# Editing a nanobody against the ferric uptake regulation protein

Target, the ferric uptake regulation protein from Pseudomonadota: MMDKSTSRATAPHDHSHCQSEALTRAEALCDERGVRLTPLRRKVLELIWNSHKPVGAYAILDHLREGDRGAAPPTVYRALDFLLENGLIHKLESLNAFIGCDHPEDRHVSQFLICTKCGSAVEIQDPAISSAVRKSASSAGFTVSRLTIELQGLCPNCAGAA

Starting nanobody (the binder, numbered sequentially): QVQLQESGGGLVQAGGSLRLSCAASGSNLSRYAFGWYRQAPGKEREFVAGISRFGVIIYADSVKGRFTISRDNDTVYLQMNSLKPEDTAVYYCAADRFGLDSDSSEYEYWGQGTQVTVSS

Computed backbone of the complex, before any changes:
Amino acid sequence: MMDKSTSRATAPHDHSHCQSEALTRAEALCDERGVRLTPLRRKVLELIWNSHKPVGAYAILDHLREGDRGAAPPTVYRALDFLLENGLIHKLESLNAFIGCDHPEDRHVSQFLICTKCGSAVEIQDPAISSAVRKSASSAGFTVSRLTIELQGLCPNCAGAA
Amino acid sequence: QVQLQESGGGLVQAGGSLRLSCAASGSNLSRYAFGWYRQAPGKEREFVAGISRFGVIIYADSVKGRFTISRDNDTVYLQMNSLKPEDTAVYYCAADRFGLDSDSSEYEYWGQGTQVTVSS
């Protein structure tokens, strides 16, 4: 059973204990694929995983410039494009921001739960959702080439007394 | 190989607007990132705006809020509003494909440039 143990809508603070594992997994995957996770690419991935909220390109650039004032904008989006191409991060289209990918090795479709109050974002991978959407498209004779599913709402913490 | 041709430069008064175009030709252009650079006389070439292969956009601080980069298939645009005399420069379109091993900020292909002159 590859289903994760719980909590598809849990608060994103739980991602912080997985940061070290995610970076190690990314290094292994890059080695397997024959691509280089350079120190800069690793640093950008680390910045995205360190954040409990989705991270935009400007925030990444600003942070890199704190350590190297010569960091240039093309360097940032080259790193982001590398990480996107290799499935190590996701772009959240509605936020124009990035989060780490929990399952970079399998390339399955993920669903994203975005809290409109606190800004947290959680990746879930529910095959029932993906199957239903693909079945509906197939019944209409539609060939799916790209599938992105983002849900906006309230996380458990923000949904409190409501 | 990729070839880039800029157009849309000219003379404009401060506060005015210009729209630059960069026509790209070549194969697999969807795998390329594009950028605009400018070079004023006696100065180093500087980054103005970029749009990545996956649609990530970054502007230089000096133009943020005034310039807009966009892409429509094989043409990249730079809409320049609220122009200032210090925007006077030759503007270059640049393109780069994600190749083997590139943390470099340098682009592989360059256009010939188009002059923008902003009079006070």
């Amino acid at each position: 059973m590859m289903d994760k143990s719980t909590s598809r809508a849990t608060a994103p603070h739980d991602h912080s204990h997985c940061q070290s594992e995610a970076l190690t997994r990314a290094e292994a995957l890059c080695d397997e694929r024959g691509v280089r996770l350079t120190p800069l690419r690793r640093k950008v991935l680390e910045l995205i995983w360190n954040s409990h909220k989705p991270v935009g390109a400007y925030a990444i650039l600003d942070h890199l410039r704190e350590g190297d004032r010569g960091a240039a904008p093309p360097t940032v989006y080259r790193a982001l494009d590398f990480l996107l191409e290799n499935g190590l991060i996701h772009k959240l289209e509605s936020l124009n921001a990035f989060i780490g990918c929990d399952h970079p090795e399998d390339r399955h479709v993920s669903q994203f739960l975005i809290c409109t109050k606190c800004g947290s974002a959680v990746e879930i991978q529910d095959p029932a959702i993906s199957s239903a959407v693909r079945k509906s498209a197939s019944s209409a004779g539609f060939t799916v080439s790209r599938l992105t599913i983002e849900l906006q709402g309230l996380c458990p913490n923000c949904a409190g007394a409501a | 190989q990729v070839q880039l041709q800029e157009s849309g430069g000219g003379l404009v008064q401060a506060g005015g607007s210009l729209r630059l175009s960069c026509a790209a030709s070549g194969s697999n252009l969807s795998r390329y990132a594009f950028g605009w650079y400018r070079q004023a006389p006696g100065k180093e070439r500087e980054f103005v705006a970029g749009i990545s292969r996956f649609g990530v956009i970054i502007y230089a601080d000096s133009v943020k809020g005034r310039f807009t980069i966009s892409r429509d298939n094989d043409t990249v645009y730079l809409q320049m509003n609220s122009l200032k005399p210090e925007d006077t420069a030759v503007y270059y379109c640049a393109a780069d494909r994600f190749g083997l091993d590139s943390d470099s900020s340098e682009y592989e292909y360059w256009g010939q440039g188009t002059q923008v002159t902003v009079s006070s």

All structures and binding outcomes here were computed, and none was measured in an experiment.

## Mutant 1: G50T + F54M + Y59W

All three edits fell in the binder's CDR2. Gly50 had grazed target Tyr77, and Tyr59 had lain against target Tyr58, hydrogen-bonding to it through the backbone. Phe54 had covered target Asp81, Leu84 and Glu85, with a backbone hydrogen bond to Lys91.

The mutant showed a large loss of predicted affinity and could not be placed reliably on the target. Added bulk or loss of the phenyl ring might have been responsible, but the edits could not be separated.

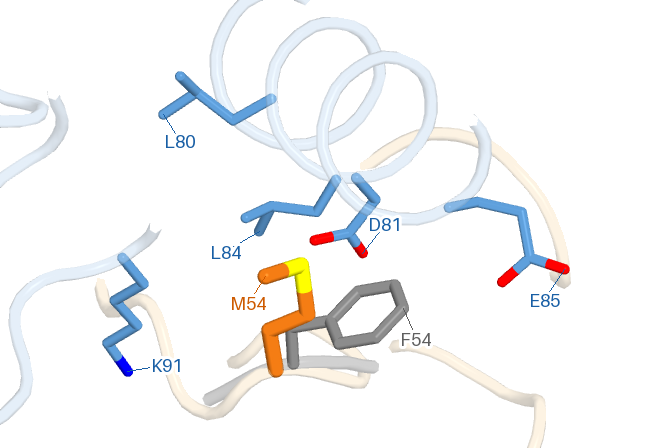
F54M overlaid on the earlier pose near target Asp81, Leu84, Glu85 and Lys91, with the old side chain gray, the new one orange and target residues blue. Throughout, dashed lines are the polar contacts of just the one model drawn; the text counts only contacts that most of the models share.

## Mutant 2: F34M

Phe34, in CDR1, had made only glancing contact with target Tyr77. After F34M, predicted affinity was about the same, and the starting design remained the incumbent.

Methionine touched Tyr77 just as lightly, while binder Phe54 lost its backbone bond to target Lys91. Either hydrophobic side chain apparently served.

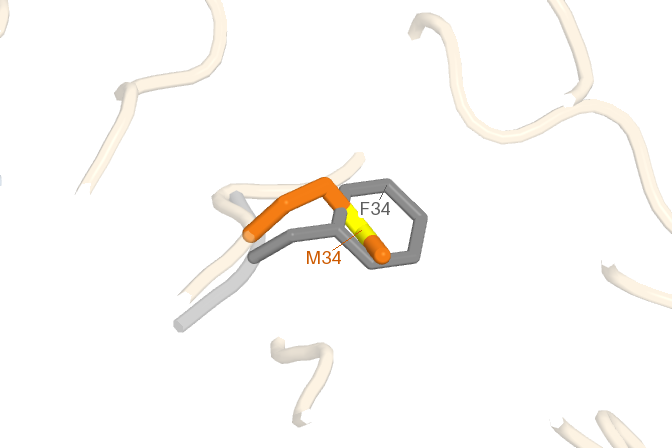
F34M, with no target residue close enough to draw.

## Mutant 3: I57P

Ile57, in CDR2, had only brushed target Tyr58. Given I57P, the mutant was expected to fall far short of the incumbent.

No dependable binding mode emerged. Proline removes a backbone amide hydrogen and may have distorted this stretch of CDR2, although loss of the isoleucine itself could have mattered as much.

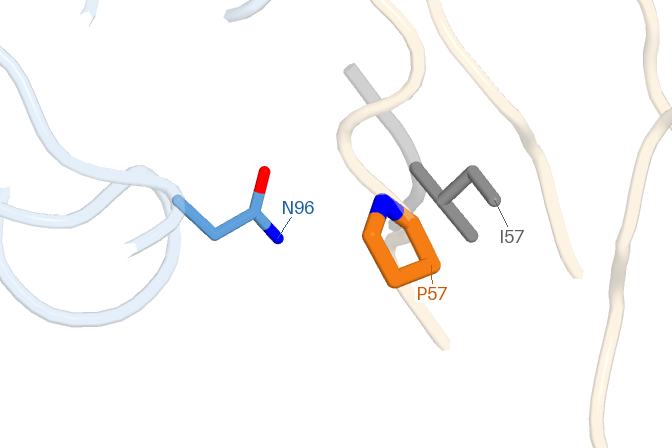
I57P beside target Asn96.

## Mutant 4: I57E

The same isoleucine, at the fringe of target Tyr58, became glutamate. The predicted call was again greatly reduced binding.

The placement was uncertain here too, which so faint a contact did not explain. Two very different replacements suggested that the branched, hydrophobic isoleucine helped hold CDR2 in shape.

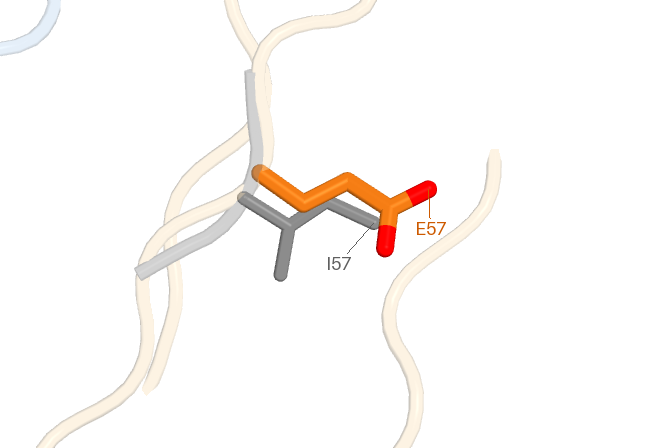
I57E, with no target residue within drawing range.

## Mutant 5: S52G

Ser52, in CDR2, had rested against target Tyr77 and hydrogen-bonded to Asp81. With S52G, the predicted verdict was essentially no change, and the incumbent stayed.

Glycine merely skimmed both residues. The serine's hydrogen bond therefore seemed dispensable, perhaps because neighboring binder Arg53 offered another link to Asp81.

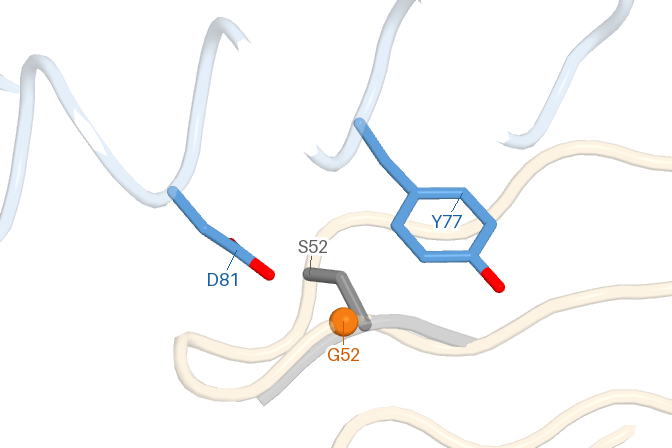
S52G beside target Tyr77 and Asp81.

## Mutant 6: I51E

Ile51, also in CDR2, had been in marginal contact with target Tyr77. With I51E, the nanobody was predicted to bind better, and this mutant became the incumbent.

Glu51 made no persistent contact with the target, so the contacts did not account for the gain. An indirect effect on the loop's conformation was possible.

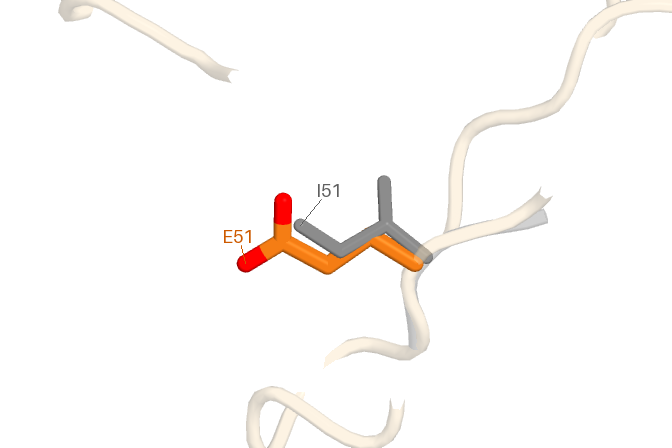
I51E, with no target residue near enough to show.

## Mutant 7: D101T

Asp101, in CDR3, had lain against target Arg36 and formed a salt bridge with it. The mutant showed a loss of predicted affinity and was set aside.

Threonine gave up that pairing and only grazed target Arg41. A neutral side chain probably suited this arginine-rich patch less well than a carboxylate did.

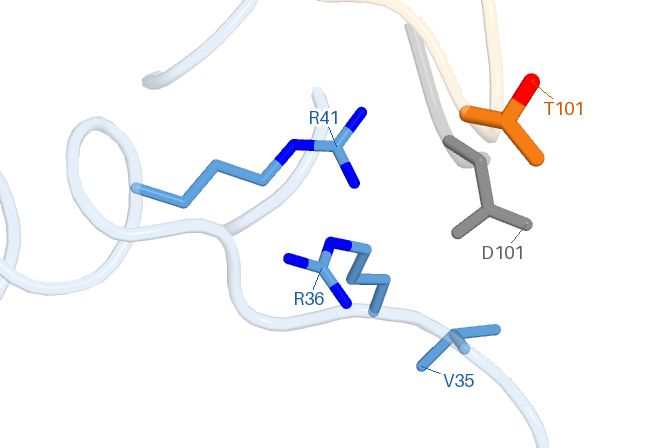
D101T near target Val35, Arg36 and Arg41.

## Mutant 8: F54I + I57Y + I58F

In CDR2, Phe54 had covered target Asp81, Leu84 and Glu85, and Ile57 had brushed Tyr58. Ile58 had nestled among target Ala57, Tyr58, Pro73, Val76 and Tyr77. After these edits, predicted affinity was far lower.

Tyr57 and Phe58 kept their predecessors' partners. Ile54 retained only Leu84, though it added a backbone bond to Lys91, and binder Ser52 and Arg53 lost their hydrogen bonds to Asp81. A loosened hold on the helix bearing Asp81 was a plausible cause, but no single edit could be blamed.

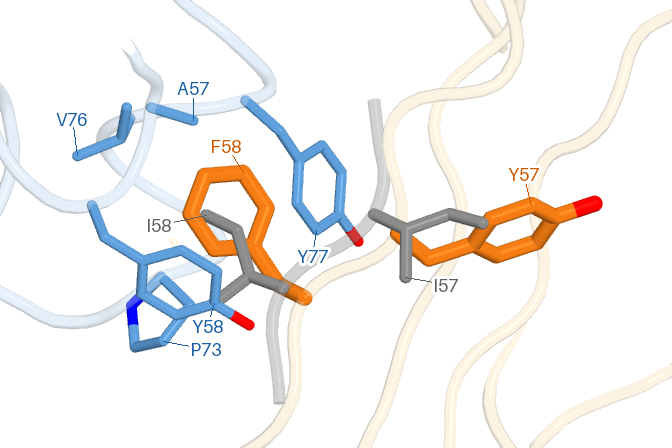
I58F and I57Y with target Ala57, Tyr58, Pro73, Val76 and Tyr77.

## Mutant 9: V56I

Val56, in CDR2, had sat in a hydrophobic patch formed by target Tyr77, Leu80 and Phe98. Given V56I, the mutant was expected to surpass the incumbent, and it took over, carrying I51E with it.

Isoleucine met the same residues, and its extra carbon probably filled the space more snugly. In CDR3, the binder's own Phe98 and Leu100 also came to rest on target Phe82, suggesting a small shift across the interface.

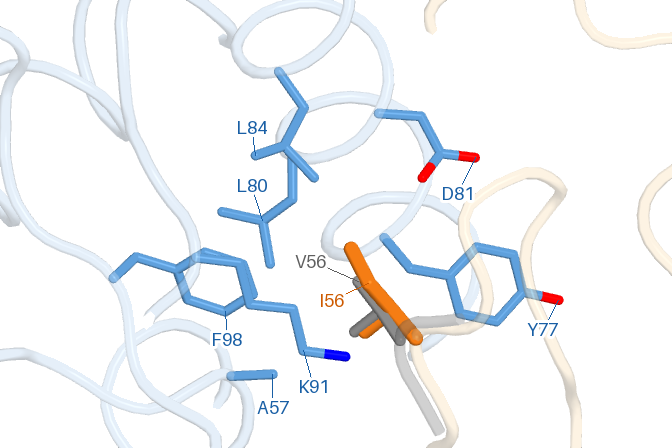
V56I among target residues including Tyr77, Leu80 and Phe98.

## Mutant 10: S52I + S104Y + E106D

Ser52, in CDR2, had contacted target Tyr77 and hydrogen-bonded to Asp81. Ser104 and Glu106, in CDR3, had each made a backbone hydrogen bond with target Arg78. The predicted call was sharply reduced binding.

The complex had no well-defined arrangement. Replacing small serines with bulky residues may have crowded the interface, which would fit the tolerance of glycine at 52, but none of these edits was tested alone.

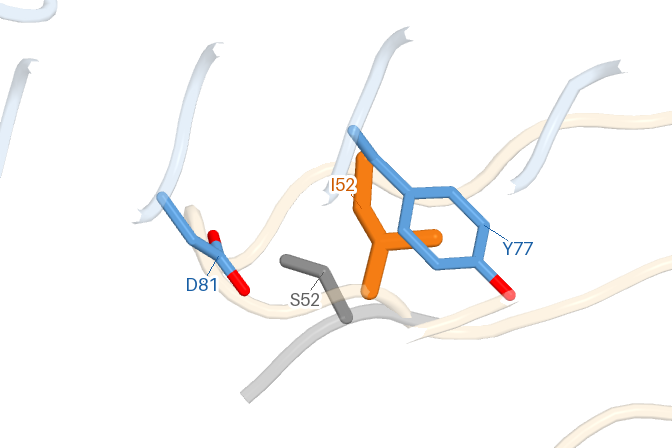
S52I overlaid on the earlier pose beside target Tyr77 and Asp81.

## Mutant 11: I56W

Ile56 had occupied the patch lined by target Tyr77, Leu80 and Phe98. With I56W, the predicted verdict was severe impairment.

The nanobody could no longer be positioned with any certainty. The patch had accommodated valine and favored isoleucine, so the rigid indole was probably too large for it.

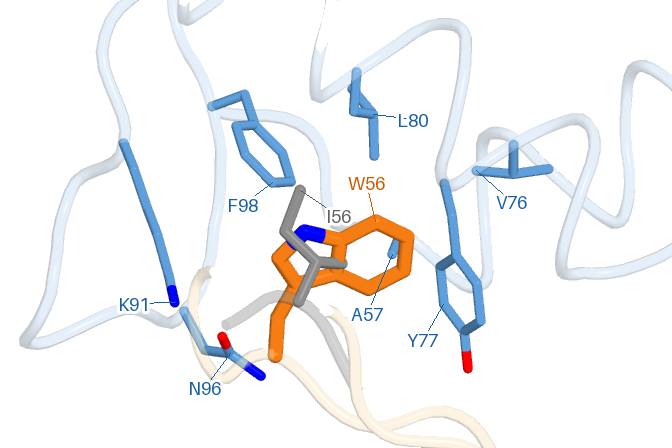
I56W with surrounding target residues, including Tyr77, Leu80, Lys91 and Phe98.

## Mutant 12: F34M + I58L + L100S

Phe34, in CDR1, had grazed target Tyr77, and Ile58, in CDR2, had contacted Ala57, Tyr58, Pro73, Val76 and Tyr77. Leu100, in CDR3, had leaned on target Phe82 and made a backbone hydrogen bond with Arg41. With these edits, the nanobody was predicted to bind better, and all three entered the incumbent.

Met34 and Ser100 kept the old contacts, and Leu58 kept all but Val76. New backbone bonds joined binder Phe54 to target Asp81 and binder Ser102 to target Arg78. Meanwhile, binder Asp96 lost its salt bridge with Arg78, and binder Phe98 left Asp81 and Phe82.

The loops may have settled into a better fit. F34M had been neutral in the starting design, which pointed toward the other edits without identifying either.

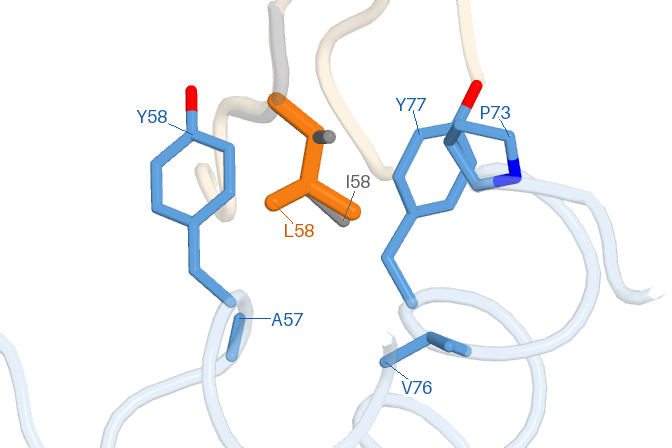
I58L among target Ala57, Tyr58, Pro73, Val76 and Tyr77.

## Mutant 13: S52R + F54W + I56S

In CDR2, Ser52 had engaged target Tyr77 and Asp81, Phe54 had spanned Asp81, Leu84 and Glu85, and Ile56 had rested on Tyr77, Leu80 and Phe98. The mutant suffered a large loss of predicted affinity.

No trustworthy model of the complex resulted. Arginine and tryptophan might have crowded the helix, while serine would have left the hydrophobic patch underfilled. Any of these could have contributed.

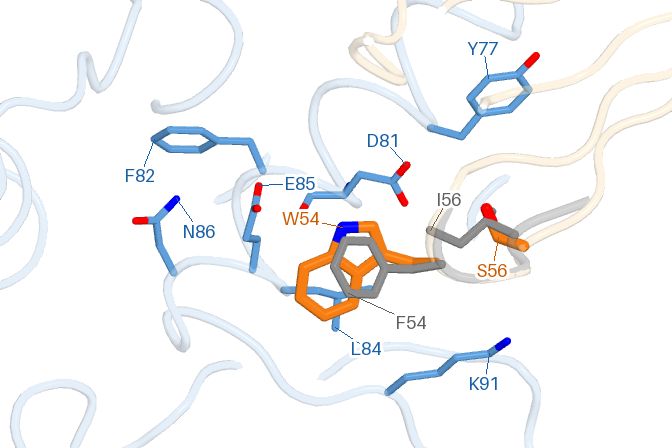
F54W and I56S overlaid on the earlier pose near target Tyr77, Asp81, Leu84, Glu85 and Lys91.

## Mutant 14: L58F + G99R + S105E

Leu58, in CDR2, had contacted target Ala57, Tyr58, Pro73 and Tyr77. In CDR3, Gly99 had made a backbone hydrogen bond with target Arg78, and Ser105 had skimmed Ala72, Pro74 and Thr75. After these edits, predicted affinity was lower.

The phenylalanine additionally reached target Leu61 and Val76, Glu105 grazed Arg78, and binder Asp96 regained its salt bridge. Arg99, however, lost the bond to Arg78 and lay near Arg41. Positive charge among the target's arginines may have outweighed the added contacts, though G99R was not isolated.

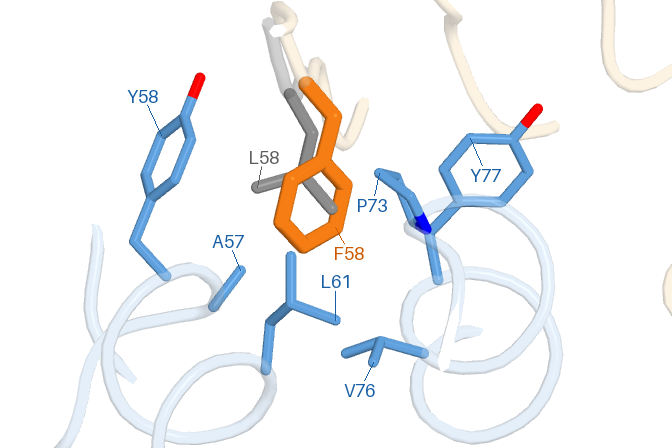
L58F with target Ala57, Tyr58, Leu61, Pro73, Val76 and Tyr77.

## Mutant 15: S105V

Ser105, in CDR3, had lightly touched target Ala72, Pro74 and Thr75. Given S105V, the mutant was expected roughly to equal the incumbent, which was retained.

Valine sat more firmly against Pro74 and Thr75, and binder Ser102 gained a hydrogen bond to target Arg78. The position may have been too peripheral for closer packing to count.

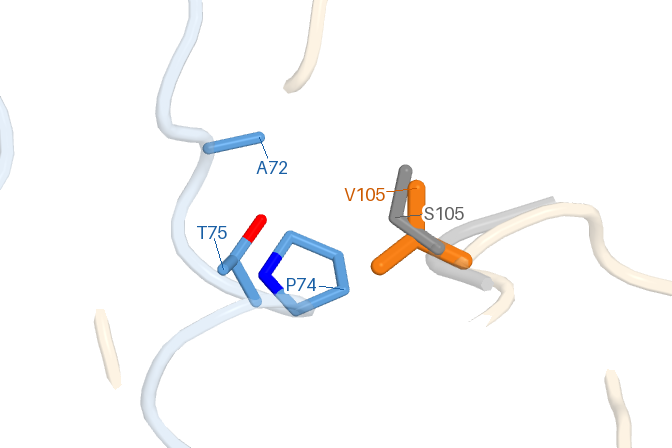
S105V beside target Ala72, Pro74 and Thr75.

## Mutant 16: L58E + F98I + S105E

Leu58, in CDR2, had lain among target Ala57, Tyr58, Pro73 and Tyr77. In CDR3, binder Phe98 had covered target Pro74, Tyr77 and Arg78, while Ser105 had brushed Ala72, Pro74 and Thr75. The predicted call was much weaker binding.

Glu58 shifted to target Leu61, Thr75 and Tyr77, hydrogen-bonding to the backbone of Val76 and Tyr77. Ile98 met only Asp81, and Glu105 grazed Thr75 and Arg78. Framework Phe47 left target Pro73 and Pro74 for Tyr77, binder Ala33 and Met34 picked up contacts, and Ser102 lost its bond to Arg78.

The nanobody had apparently slid out of register. A charge in the nonpolar site at 58 and loss of the ring at 98 were both plausible causes.

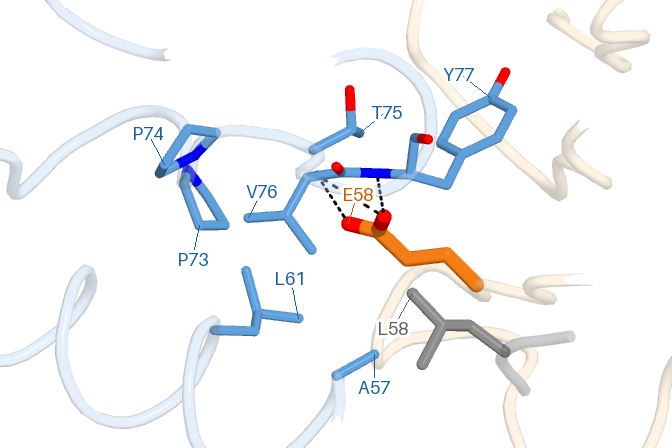
L58E with target residues including Leu61, Thr75, Val76 and Tyr77.

## The best design and what the target wants

Mutant 12 was the best overall, carrying F34M + I51E + V56I + I58L + L100S. It was predicted to bind far better than the starting nanobody, with a confidently modelled interface.

Final sequence: QVQLQESGGGLVQAGGSLRLSCAASGSNLSRYAMGWYRQAPGKEREFVAGESRFGIILYADSVKGRFTISRDNDTVYLQMNSLKPEDTAVYYCAADRFGSDSDSSEYEYWGQGTQVTVSS

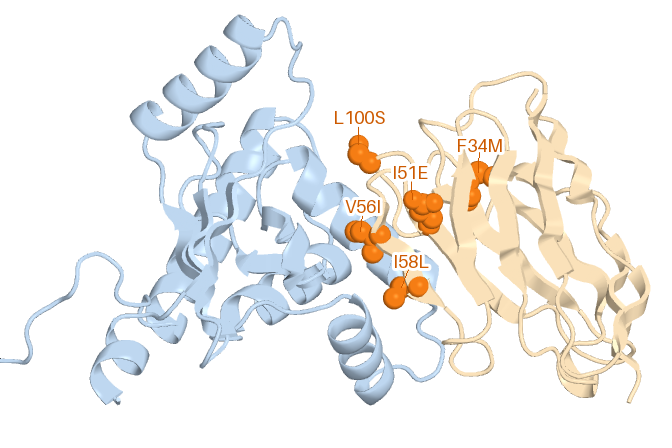
The final complex, with the target pale blue, the binder pale orange and side chains that differ from the start as orange spheres.

The predictions favored moderate-sized aliphatic side chains in CDR2 around target Tyr77: isoleucine at binder position 56, facing Leu80 and Phe98, and leucine or isoleucine at 58, facing Ala57, Tyr58 and Pro73. Binder Phe47, Phe98 and Tyr107 supplied rings against target Pro74, while Phe54 covered Asp81 and Leu84 and Arg53 paired with Glu85. These rings and the arginine were never changed singly, so the case for them rested mainly on contacts.

Toward target Arg36, Arg41 and Arg78, the predictions favored a CDR3 of small and acidic residues, with Asp101, the Asp103 salt bridge to Arg41, and backbone hydrogen bonds along positions 99 to 104. They also favored Ile57 and Glu51, for reasons the contacts did not reveal. Position 52 tolerated serine or glycine, and the modest changes at 34 and 105 made little difference.

The clearest things to avoid were tryptophan at 56, proline or glutamate at 57, and trading away the charge at 101 for threonine. Bulk at 52, phenylalanine or glutamate at 58 and arginine at 99 were also suspect, although they appeared only in combinations.